Mutating an antibody Fv against a small CPxCG-related zinc finger protein

The target is a bacterial small CPxCG-related zinc finger protein: MNRIDRAFDTRPDLEREWLQDNTWCDACGEADLGMTSPYEYEQDGRIYVEGQCRRCGRQVRSEVKVENAG

The starting Fv, with each chain numbered sequentially, is: VH: EVQLVESGGGLVQPGGSLRLSCAASGFTSDKYFAHWVRQAPGKGLEWVASIGSKGKYKSYADSVKGRFTISADTSKNTAYLQMNSLRAEDTAVYYCAREEWEVIGPTIRIYETDYWGQGTLVTVSS VL: DIQMTQSPSSLSASVGDRVTITCRASQSILNYLAWYQQKPGKAPKLLIYSASSLQSGVPSRFSGSRSGTDFTLTISSLQPEDFATYYCQQSYSLFPWTFGQGTKVEIK

Here is the predicted structure of the unmutated complex.
Amino acid sequence: MNRIDRAFDTRPDLEREWLQDNTWCDACGEADLGMTSPYEYEQDGRIYVEGQCRRCGRQVRSEVKVENAG
Amino acid sequence: EVQLVESGGGLVQPGGSLRLSCAASGFTSDKYFAHWVRQAPGKGLEWVASIGSKGKYKSYADSVKGRFTISADTSKNTAYLQMNSLRAEDTAVYYCAREEWEVIGPTIRIYETDYWGQGTLVTVSS
Amino acid sequence: DIQMTQSPSSLSASVGDRVTITCRASQSILNYLAWYQQKPGKAPKLLIYSASSLQSGVPSRFSGSRSGTDFTLTISSLQPEDFATYYCQQSYSLFPWTFGQGTKVEIK
Repeated sequence: MNRIDRAFDTRPDLEREWLQDNTWCDACGEADLGMTSPYEYEQDGRIYVEGQCRRCGRQVRSEVKVENAG
Repeated sequence: EVQLVESGGGLVQPGGSLRLSCAASGFTSDKYFAHWVRQAPGKGLEWVASIGSKGKYKSYADSVKGRFTISADTSKNTAYLQMNSLRAEDTAVYYCAREEWEVIGPTIRIYETDYWGQGTLVTVSS
Repeated sequence: DIQMTQSPSSLSASVGDRVTITCRASQSILNYLAWYQQKPGKAPKLLIYSASSLQSGVPSRFSGSRSGTDFTLTISSLQPEDFATYYCQQSYSLFPWTFGQGTKVEIK
């Protein structure tokens, strides 16, 4: 699998803040707890941001996807 | 039904000020960006500024930083663009647009939206 | 900032012609590209999202494709109502939104 690491820190401050705020933690069963220590990569045409849940410290991973508004 | 309505455009002298409003109705999500995009006569589309729901995530194009301020009043479901120190090159039709997102499990979905206002004209002329 | 280079700036075509408009991104944007149609005095209307997905209510004569950083909007058989200006817009970066320069389609 071709994984291409990305420099998360090169994103504008606001995009970094938004990506760190909007998370899902499986361990907590809750959205928007946020993440720490984010890193970013692309794989198979998708963008991922990973880090640790701000509440429980478990690994969280976000996929950013564009959809039809309906 | 959803609707975006811009208002506040008009004729103003260079150095003057205007405040634009974008009133939204019929939308139910609390996770969104409001975007301002302008179009000078005979020219293309240029992004101006964005604000996230509840006033977070404000961003500006370099051409307007320090002169324009974006804000939101969530109780009125309205975004504002305060335009100060206006210049002739700010003459344009100003559109607002709304972009929504949600967190669905590990996926952040950004919804492309076909919701734009009809625009409000700002003319900066001596 | 991601730059979108759109071509041609204008074209003239007859009803029934196949029309092709291209955009090139200055860096990889994956499939995060939209195509908009704008008629005089109107706001832009979304045609294509995610490079190739047709927005609801858009005629099937419109299609989009991607090859690397090159994106194409195709109108398979131009109709009189397709006289408009077309813009690509990248949605890879949330800030800023970046548009191509536009392509004005005129019917001969």

All structures and binding effects described here are model predictions, not experimental findings.

With the starting Fv as the template, the first mutant changes heavy tyrosine 57 to phenylalanine, heavy threonine 107 to alanine and light phenylalanine 95 to tryptophan. Heavy Tyr57 lies against target Glu17 and Trp18 and hydrogen-bonds to Asp21, heavy Thr107 grazes target Glu63 and Lys65, and light Phe95 meets target Leu14 and Glu15. Versus the template, this mutant is predicted to be the weaker binder. Both new rings still touch the target helix, but hydrogen bonds to its Asp21 and Glu15 disappear, which may explain the loss.

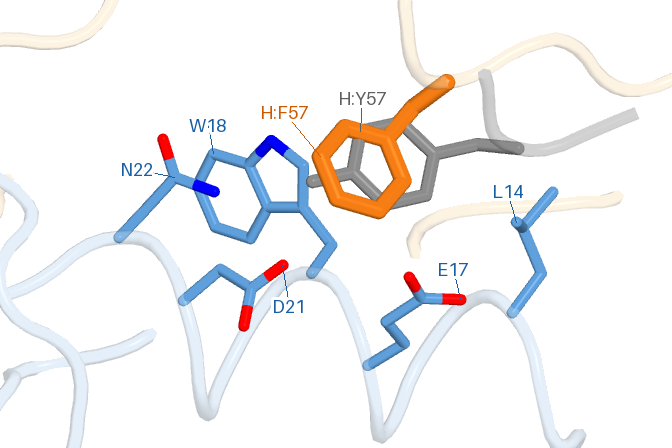
Heavy tyrosine 57 to phenylalanine, with the old side chain gray, the new one orange and target residues, including Glu17, Trp18 and Asp21, blue. Only one of the repeated predictions is pictured each time, with dashes for its possible hydrogen bonds; some don't hold up in repeat predictions, and the text doesn't count them.

The second mutant changes heavy phenylalanine 33 to isoleucine, heavy tyrosine 57 to asparagine and light leucine 30 to phenylalanine. Both original heavy-chain rings rest on target Trp18, while light Leu30 touches target Glu42, Gly45, Arg46 and Ile47. Predicted binding is worse than the template's. No reliable pose emerges, so contacts cannot explain the result.

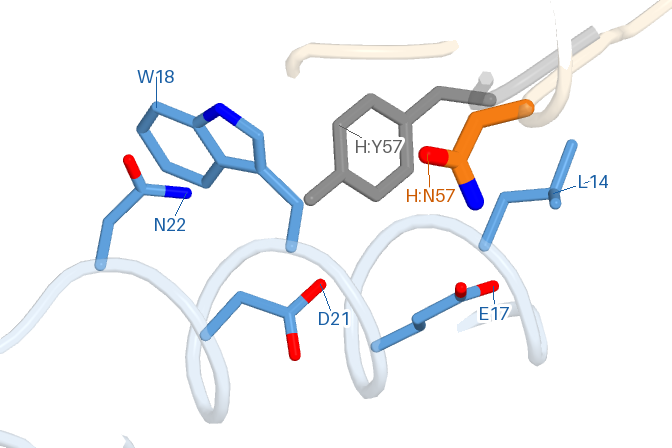
Heavy tyrosine 57 to asparagine, overlaid on the template's pose near target Glu17, Trp18 and Asp21.

Next come heavy isoleucine 108 to asparagine, light tyrosine 49 to glycine and light phenylalanine 95 to methionine. Heavy Ile108, in CDR-H3, touches target Trp18, Asn22 and Ser62 and pairs its backbone with Glu63 and Lys65. Light Tyr49 meets target Glu67 and Asn68, and light Phe95 meets the helix. These mutations are expected to loosen binding. The pose is uncertain, though losing nonpolar surface is a plausible cost.

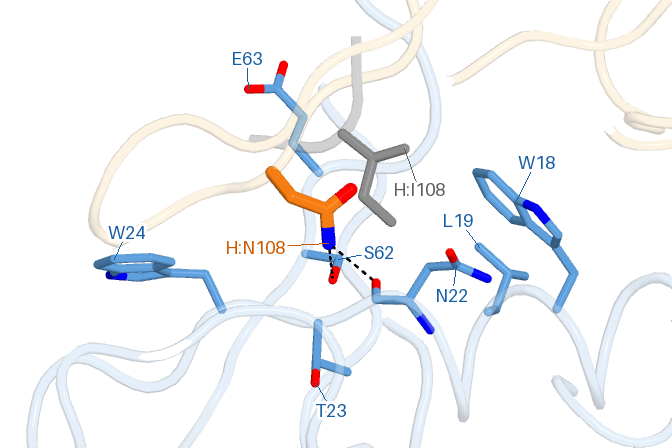
Heavy isoleucine 108 to asparagine, with target Trp18, Asn22 and Ser62.

The fourth mutant changes heavy lysine 56 to histidine, heavy glycine 105 to isoleucine and heavy isoleucine 110 to arginine. The lysine forms salt bridges with target Glu17 and Asp21, and the glycine brushes target Trp24. Heavy Ile110 touches target Trp18 and pairs with the backbone of Lys65 and Glu67. With these mutations, the Fv is predicted to underperform the template badly. It cannot be placed confidently, but a charge at the nonpolar site of heavy 110 may contribute.

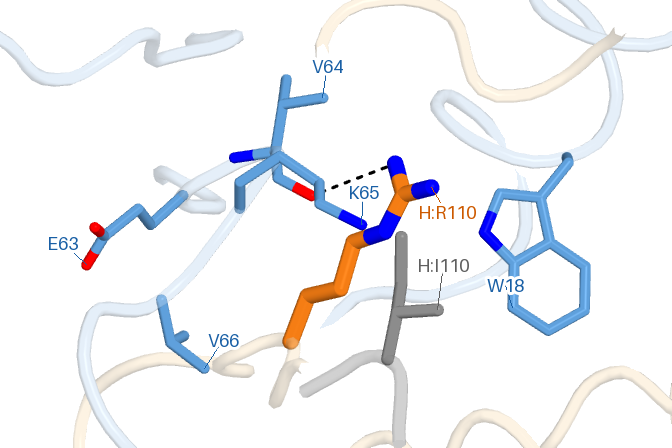
Heavy isoleucine 110 to arginine, with target Trp18, Val64 and Val66.

The fifth mutant changes heavy arginine 109 to leucine and light tyrosine 32 to phenylalanine. The arginine forms a salt bridge with target Glu67, while the tyrosine touches target Ile47 and Val66 and hydrogen-bonds to the Val64 backbone. Versus the template, this mutant is predicted to be much the stronger binder, and it becomes the new template. Heavy Leu109 lies along target Lys65, and light Phe32 sits against target Ile47, Val64 and Val66. Nonpolar packing seems worth more here than the lost polar bonds, although neither mutation can be credited alone.

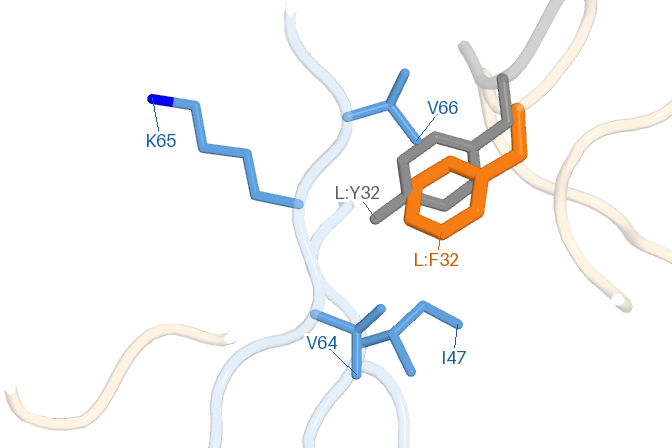
Light tyrosine 32 to phenylalanine, with target Ile47, Val64 and Val66.

Consider next heavy lysine 56 to glutamine, heavy proline 106 to serine and heavy tyrosine 111 to tryptophan. The lysine pairs with target Glu17 and Asp21, the proline's backbone bonds to target Glu63, and the tyrosine touches target Glu67 and Ala69. Computed binding is worse than the template's. Heavy Ser106 keeps the backbone bond and heavy Trp111 adds contact with target Asn68, but heavy Gln56 finds no stable partner. Losing the charge beside the acidic helix is a likely cause.

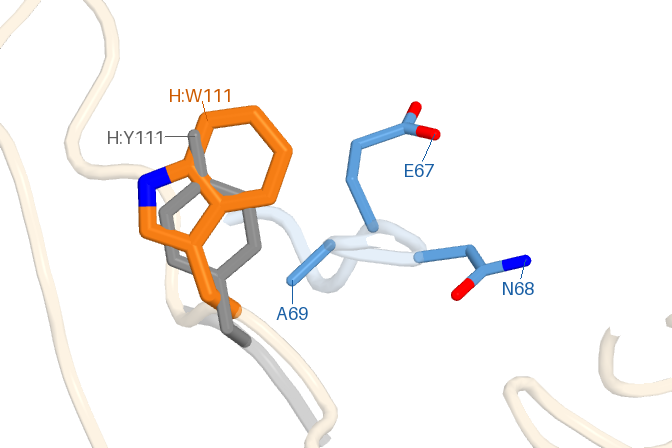
Heavy tyrosine 111 to tryptophan, with target Glu67, Asn68 and Ala69.

The seventh mutant changes heavy tryptophan 101 to tyrosine, heavy proline 106 to asparagine and light leucine 30 to valine. The tryptophan touches target Trp18 and hydrogen-bonds to Asn22, the proline pairs with target Glu63, and the leucine meets target Glu42 and Ile47. These mutations are expected to tighten binding, and all three join the template. Heavy Tyr101 both touches and hydrogen-bonds to target Trp18, heavy Asn106 keeps the backbone pairing, and light Val30 adds contact with target Gly45. The smaller side chains at heavy 101 and light 30 may fit more closely.

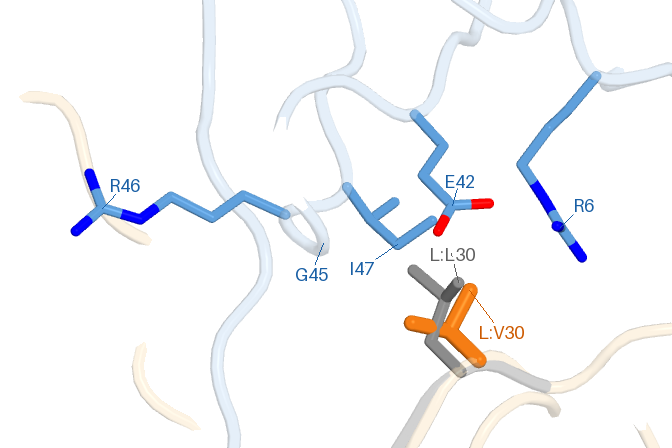
Light leucine 30 to valine, with target Glu42, Gly45 and Ile47.

The eighth mutant changes heavy isoleucine 110 to leucine, heavy tyrosine 111 to threonine and heavy glutamate 112 to proline. The isoleucine touches target Trp18, the tyrosine covers target Glu67 and Ala69, and the glutamate meets target Val66 and bonds to the Glu67 backbone. With these mutations, the Fv is predicted to outbind the template, which it replaces. Heavy Leu110 reaches both target Trp18 and Val66, and heavy Pro112 lies against target Val66, Glu67 and Asn68. This packing apparently outweighs the faint contacts of heavy Thr111 and the backbone bond lost with proline.

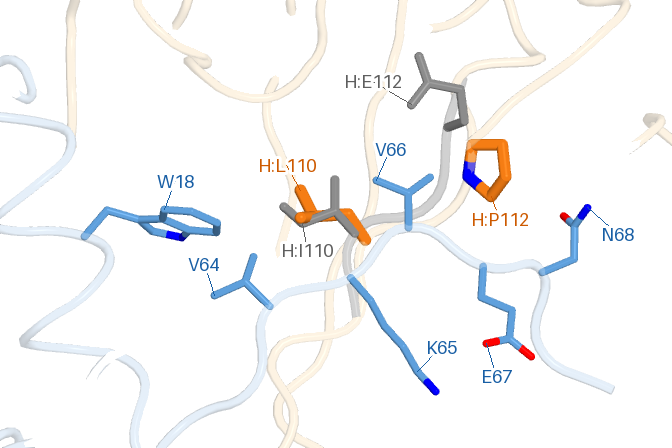
Heavy isoleucine 110 to leucine and heavy glutamate 112 to proline, with target Trp18, Val66, Glu67 and Asn68.

Next come heavy tyrosine 101 to tryptophan, heavy valine 103 to threonine and light valine 30 to leucine. The template residues touch target Trp18, Asn22 and the patch around Gly45, respectively. Versus the template, this mutant is predicted to be much the weaker binder. Heavy Trp101 shifts its hydrogen bond from target Trp18 to Asn22, heavy Thr103 only skims the surface, and light Leu30 loses target Gly45. The two reversions plausibly undo the seventh mutant's gain, though the threonine may share the blame.

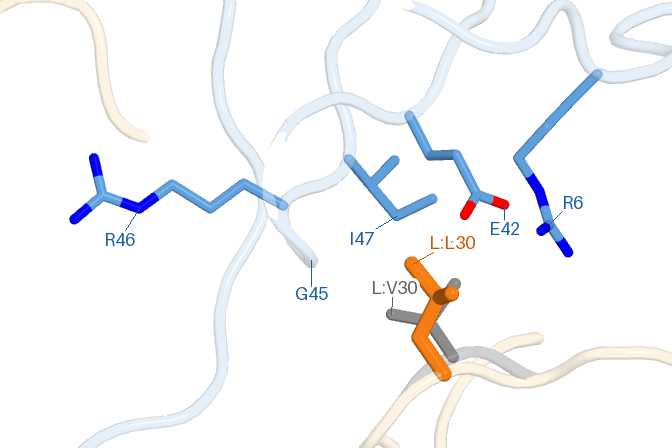
Light valine 30 to leucine, with target Glu42, Gly45 and Ile47.

The tenth mutant changes heavy tyrosine 57 to valine, heavy glycine 105 to arginine and light serine 50 to arginine. The tyrosine engages target Glu17, Trp18 and Asp21, the glycine brushes target Trp24, and the serine bonds to the target Val66 backbone. Modelled binding is worse than the template's. Heavy Arg105 rests on target Trp24 and light Arg50 forms a salt bridge with target Glu67, but heavy Val57 hardly reaches the helix, and heavy Lys31 and Lys56 lose their salt bridges. The losses seem to exceed the gains.

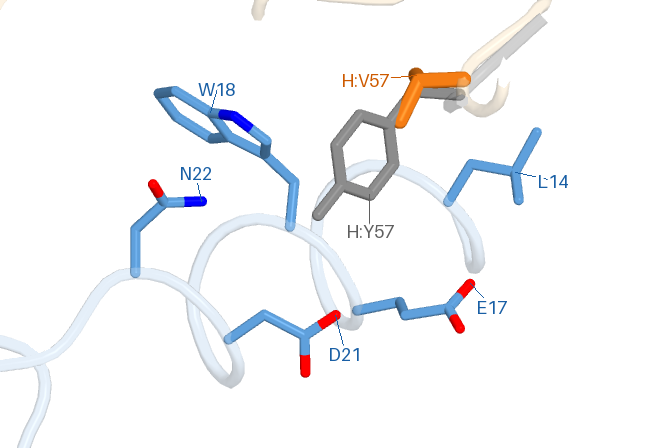
Heavy tyrosine 57 to valine, with target Leu14, Trp18 and Asp21.

The eleventh mutant changes heavy leucine 109 to asparagine, light valine 30 to leucine and light phenylalanine 32 to tyrosine. Heavy Leu109 spans target Lys65 and Glu67, light Val30 touches the target's Gly45 patch, and light Phe32 covers target Ile47 and Val64 through Val66. These mutations are expected to loosen binding greatly. Heavy Asn109 and light Tyr32 hydrogen-bond to the target backbone, but all three positions lose packing. As in the fifth mutant, this surface appears to favor nonpolar side chains.

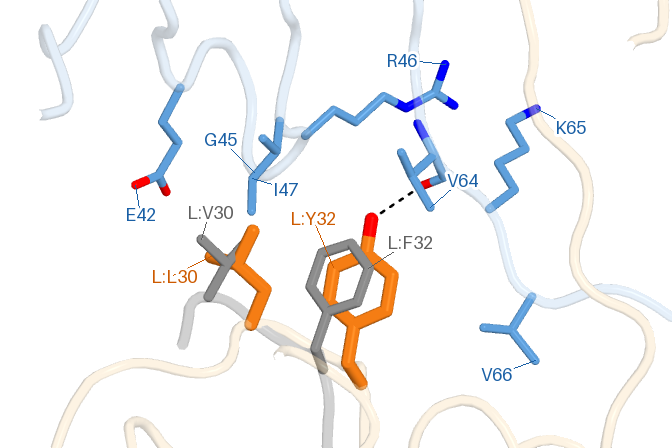
Light phenylalanine 32 to tyrosine and light valine 30 to leucine, with target Gly45, Ile47, Val64 and Val66.

Consider next heavy tyrosine 101 to arginine and heavy isoleucine 108 to alanine. Both template residues touch target Trp18, and the isoleucine also reaches target Asn22, Ser62 and Val64. With this pair, the Fv is predicted to bind far less well than the template. Heavy Arg101 trades the hydrogen bond to target Trp18 for a salt bridge with Glu15, heavy Ala108 loses target Asn22 and Ser62, and heavy Leu110 slips off target Trp18. The enclosure around that tryptophan probably suffers.

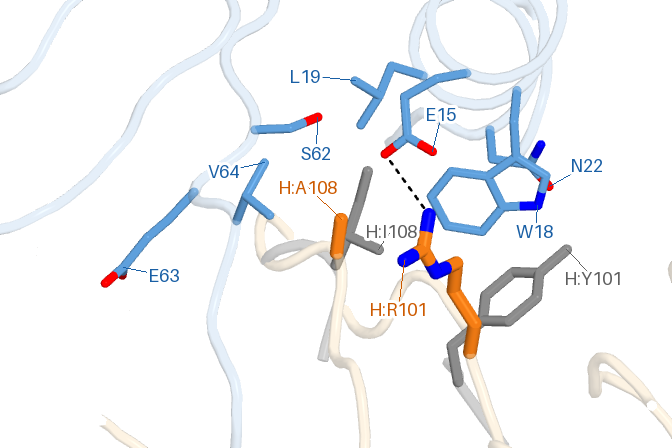
Heavy isoleucine 108 to alanine and heavy tyrosine 101 to arginine, with target Glu15, Trp18, Asn22 and Ser62.

The thirteenth mutant changes heavy leucine 110 to glutamine, light tyrosine 92 to arginine and light phenylalanine 95 to leucine. Heavy Leu110 bridges target Trp18 and Val66, light Tyr92 hydrogen-bonds to target Arg6, Arg11 and Glu40, and light Phe95 touches target Leu14 and Glu15. Versus the template, this mutant is predicted to be a far weaker binder. Heavy Gln110 loses target Trp18, and light Leu95 loses target Leu14. Light Arg92 pairs with target Glu40 but sits near Arg6 and Arg11, which likely repel it.

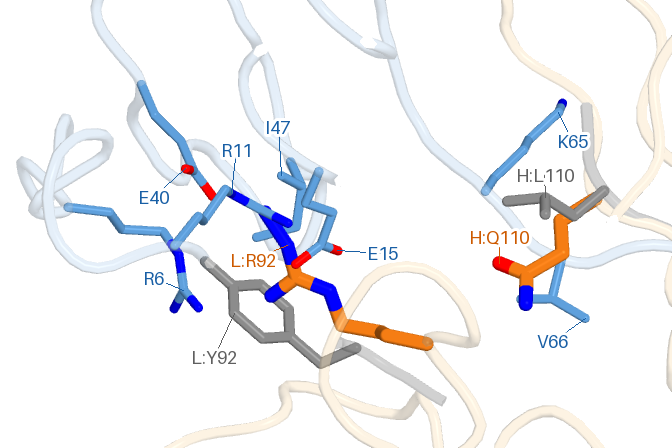
Light tyrosine 92 to arginine and heavy leucine 110 to glutamine, with target Arg6, Arg11, Glu40 and Val66.

The fourteenth mutant changes heavy tyrosine 57 to tryptophan, heavy leucine 110 to phenylalanine and light serine 50 to alanine. The tyrosine bonds to target Asp21, the leucine touches target Trp18 and Val66, and the serine bonds to that valine's backbone. Predicted binding is far worse than the template's. Both new rings find packing partners, but those two hydrogen bonds vanish, as does the one between heavy Tyr101 and target Trp18. The extra bulk may displace neighbors.

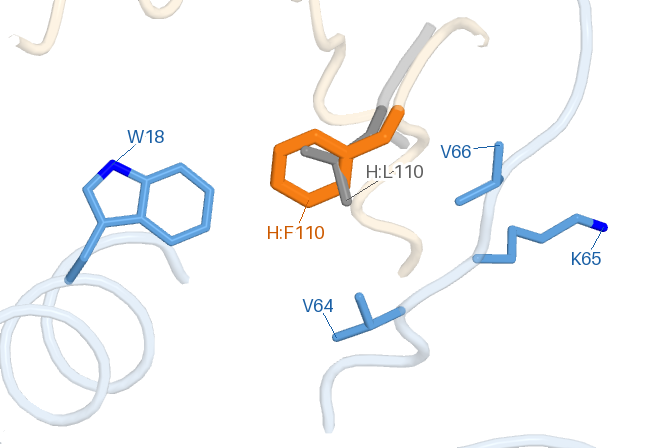
Heavy leucine 110 to phenylalanine, with target Trp18, Val64 and Val66.

Next come heavy glutamate 100 to aspartate, heavy leucine 110 to tyrosine and light serine 91 to threonine. The glutamate has no lasting target contact, the leucine lies between target Trp18 and Val66, and the serine grazes that valine. These mutations are expected to make binding much looser. Heavy Tyr110 adds target Val64 and Lys65, while heavy Ile108 loses target Val64. Contacts at the other two sites are unchanged, so crowding by the ring is plausible but unproven.

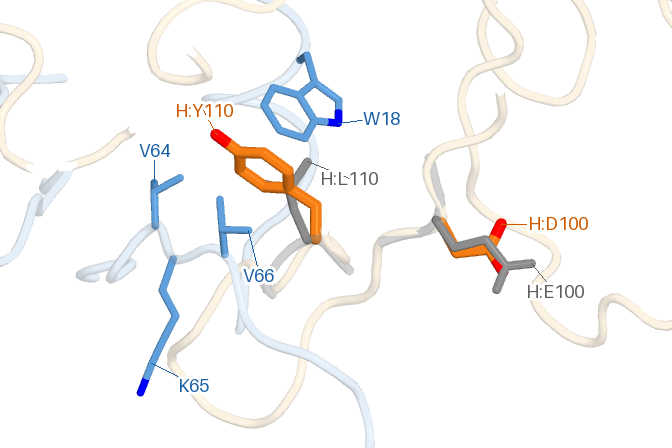
Heavy leucine 110 to tyrosine and heavy glutamate 100 to aspartate, with target Trp18, Val64, Lys65 and Val66.

The sixteenth mutant changes heavy leucine 110 to threonine, heavy proline 112 to threonine and light tyrosine 92 to leucine. Both heavy-chain residues touch target Val66, and the tyrosine engages target Arg6, Arg11, Glu40 and Ile47. With these mutations, the Fv is predicted to underperform the template by a wide margin. Both threonines make backbone bonds but lose target Val66, and light Leu92 keeps only a backbone bond to target Arg11. Backbone bonding apparently cannot replace the side-chain contacts.

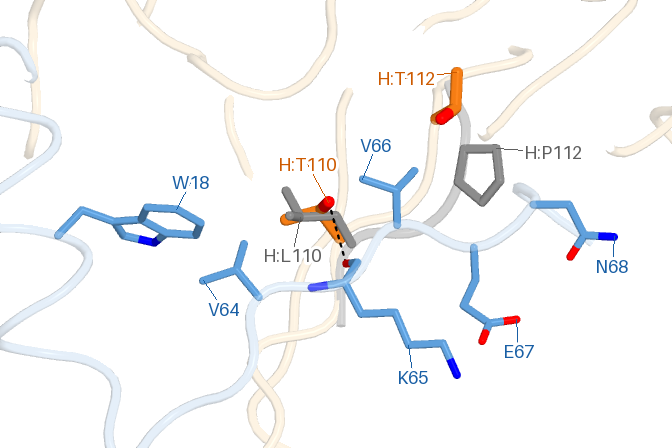
Heavy leucine 110 to threonine and heavy proline 112 to threonine, with target Trp18, Val66 and Glu67.

The best design is the eighth mutant, which is predicted to bind far better than the starting Fv and has a confidently modelled interface. It carries heavy Tyr101, Asn106, Leu109, Leu110, Thr111 and Pro112 with light Val30 and Phe32.

Its sequence is: VH: EVQLVESGGGLVQPGGSLRLSCAASGFTSDKYFAHWVRQAPGKGLEWVASIGSKGKYKSYADSVKGRFTISADTSKNTAYLQMNSLRAEDTAVYYCAREEYEVIGNTILLTPTDYWGQGTLVTVSS VL: DIQMTQSPSSLSASVGDRVTITCRASQSIVNFLAWYQQKPGKAPKLLIYSASSLQSGVPSRFSGSRSGTDFTLTISSLQPEDFATYYCQQSYSLFPWTFGQGTKVEIK

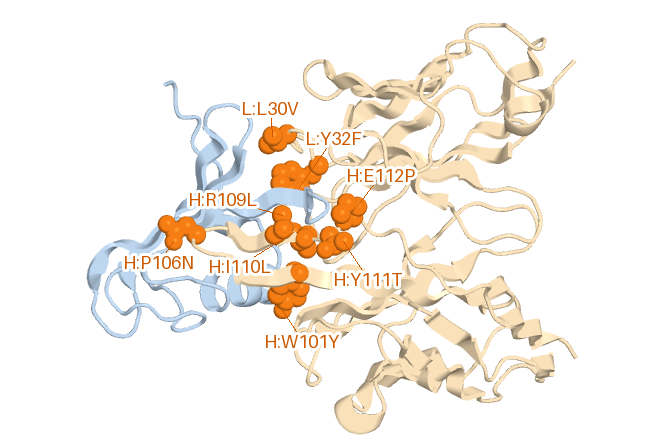
The whole final complex, with the target pale blue, the Fv pale orange and side chains that differ from the start as orange spheres.

The predictions favor a CDR-H3 that pairs its backbone with target Glu63, Lys65 and Glu67 while heavy Phe33, Tyr57, Tyr101, Ile108 and Leu110 surround target Trp18. Along the target strand and around its Ile47, they favor nonpolar side chains: leucine at heavy 109 and 110, proline at heavy 112, valine at light 30 and phenylalanine at light 32. Polar groups appear most useful opposite charged ones, with heavy Lys56 and Tyr57 facing target Asp21, and light Tyr92 facing target Arg6, Arg11 and Glu40.

Because the mutations come in groups, each preference is an inference. On that basis, the predictions disfavor aromatic, polar or charged residues at heavy 110, small or polar ones at heavy 108, and replacing heavy Lys56, heavy Tyr57 or light Tyr92.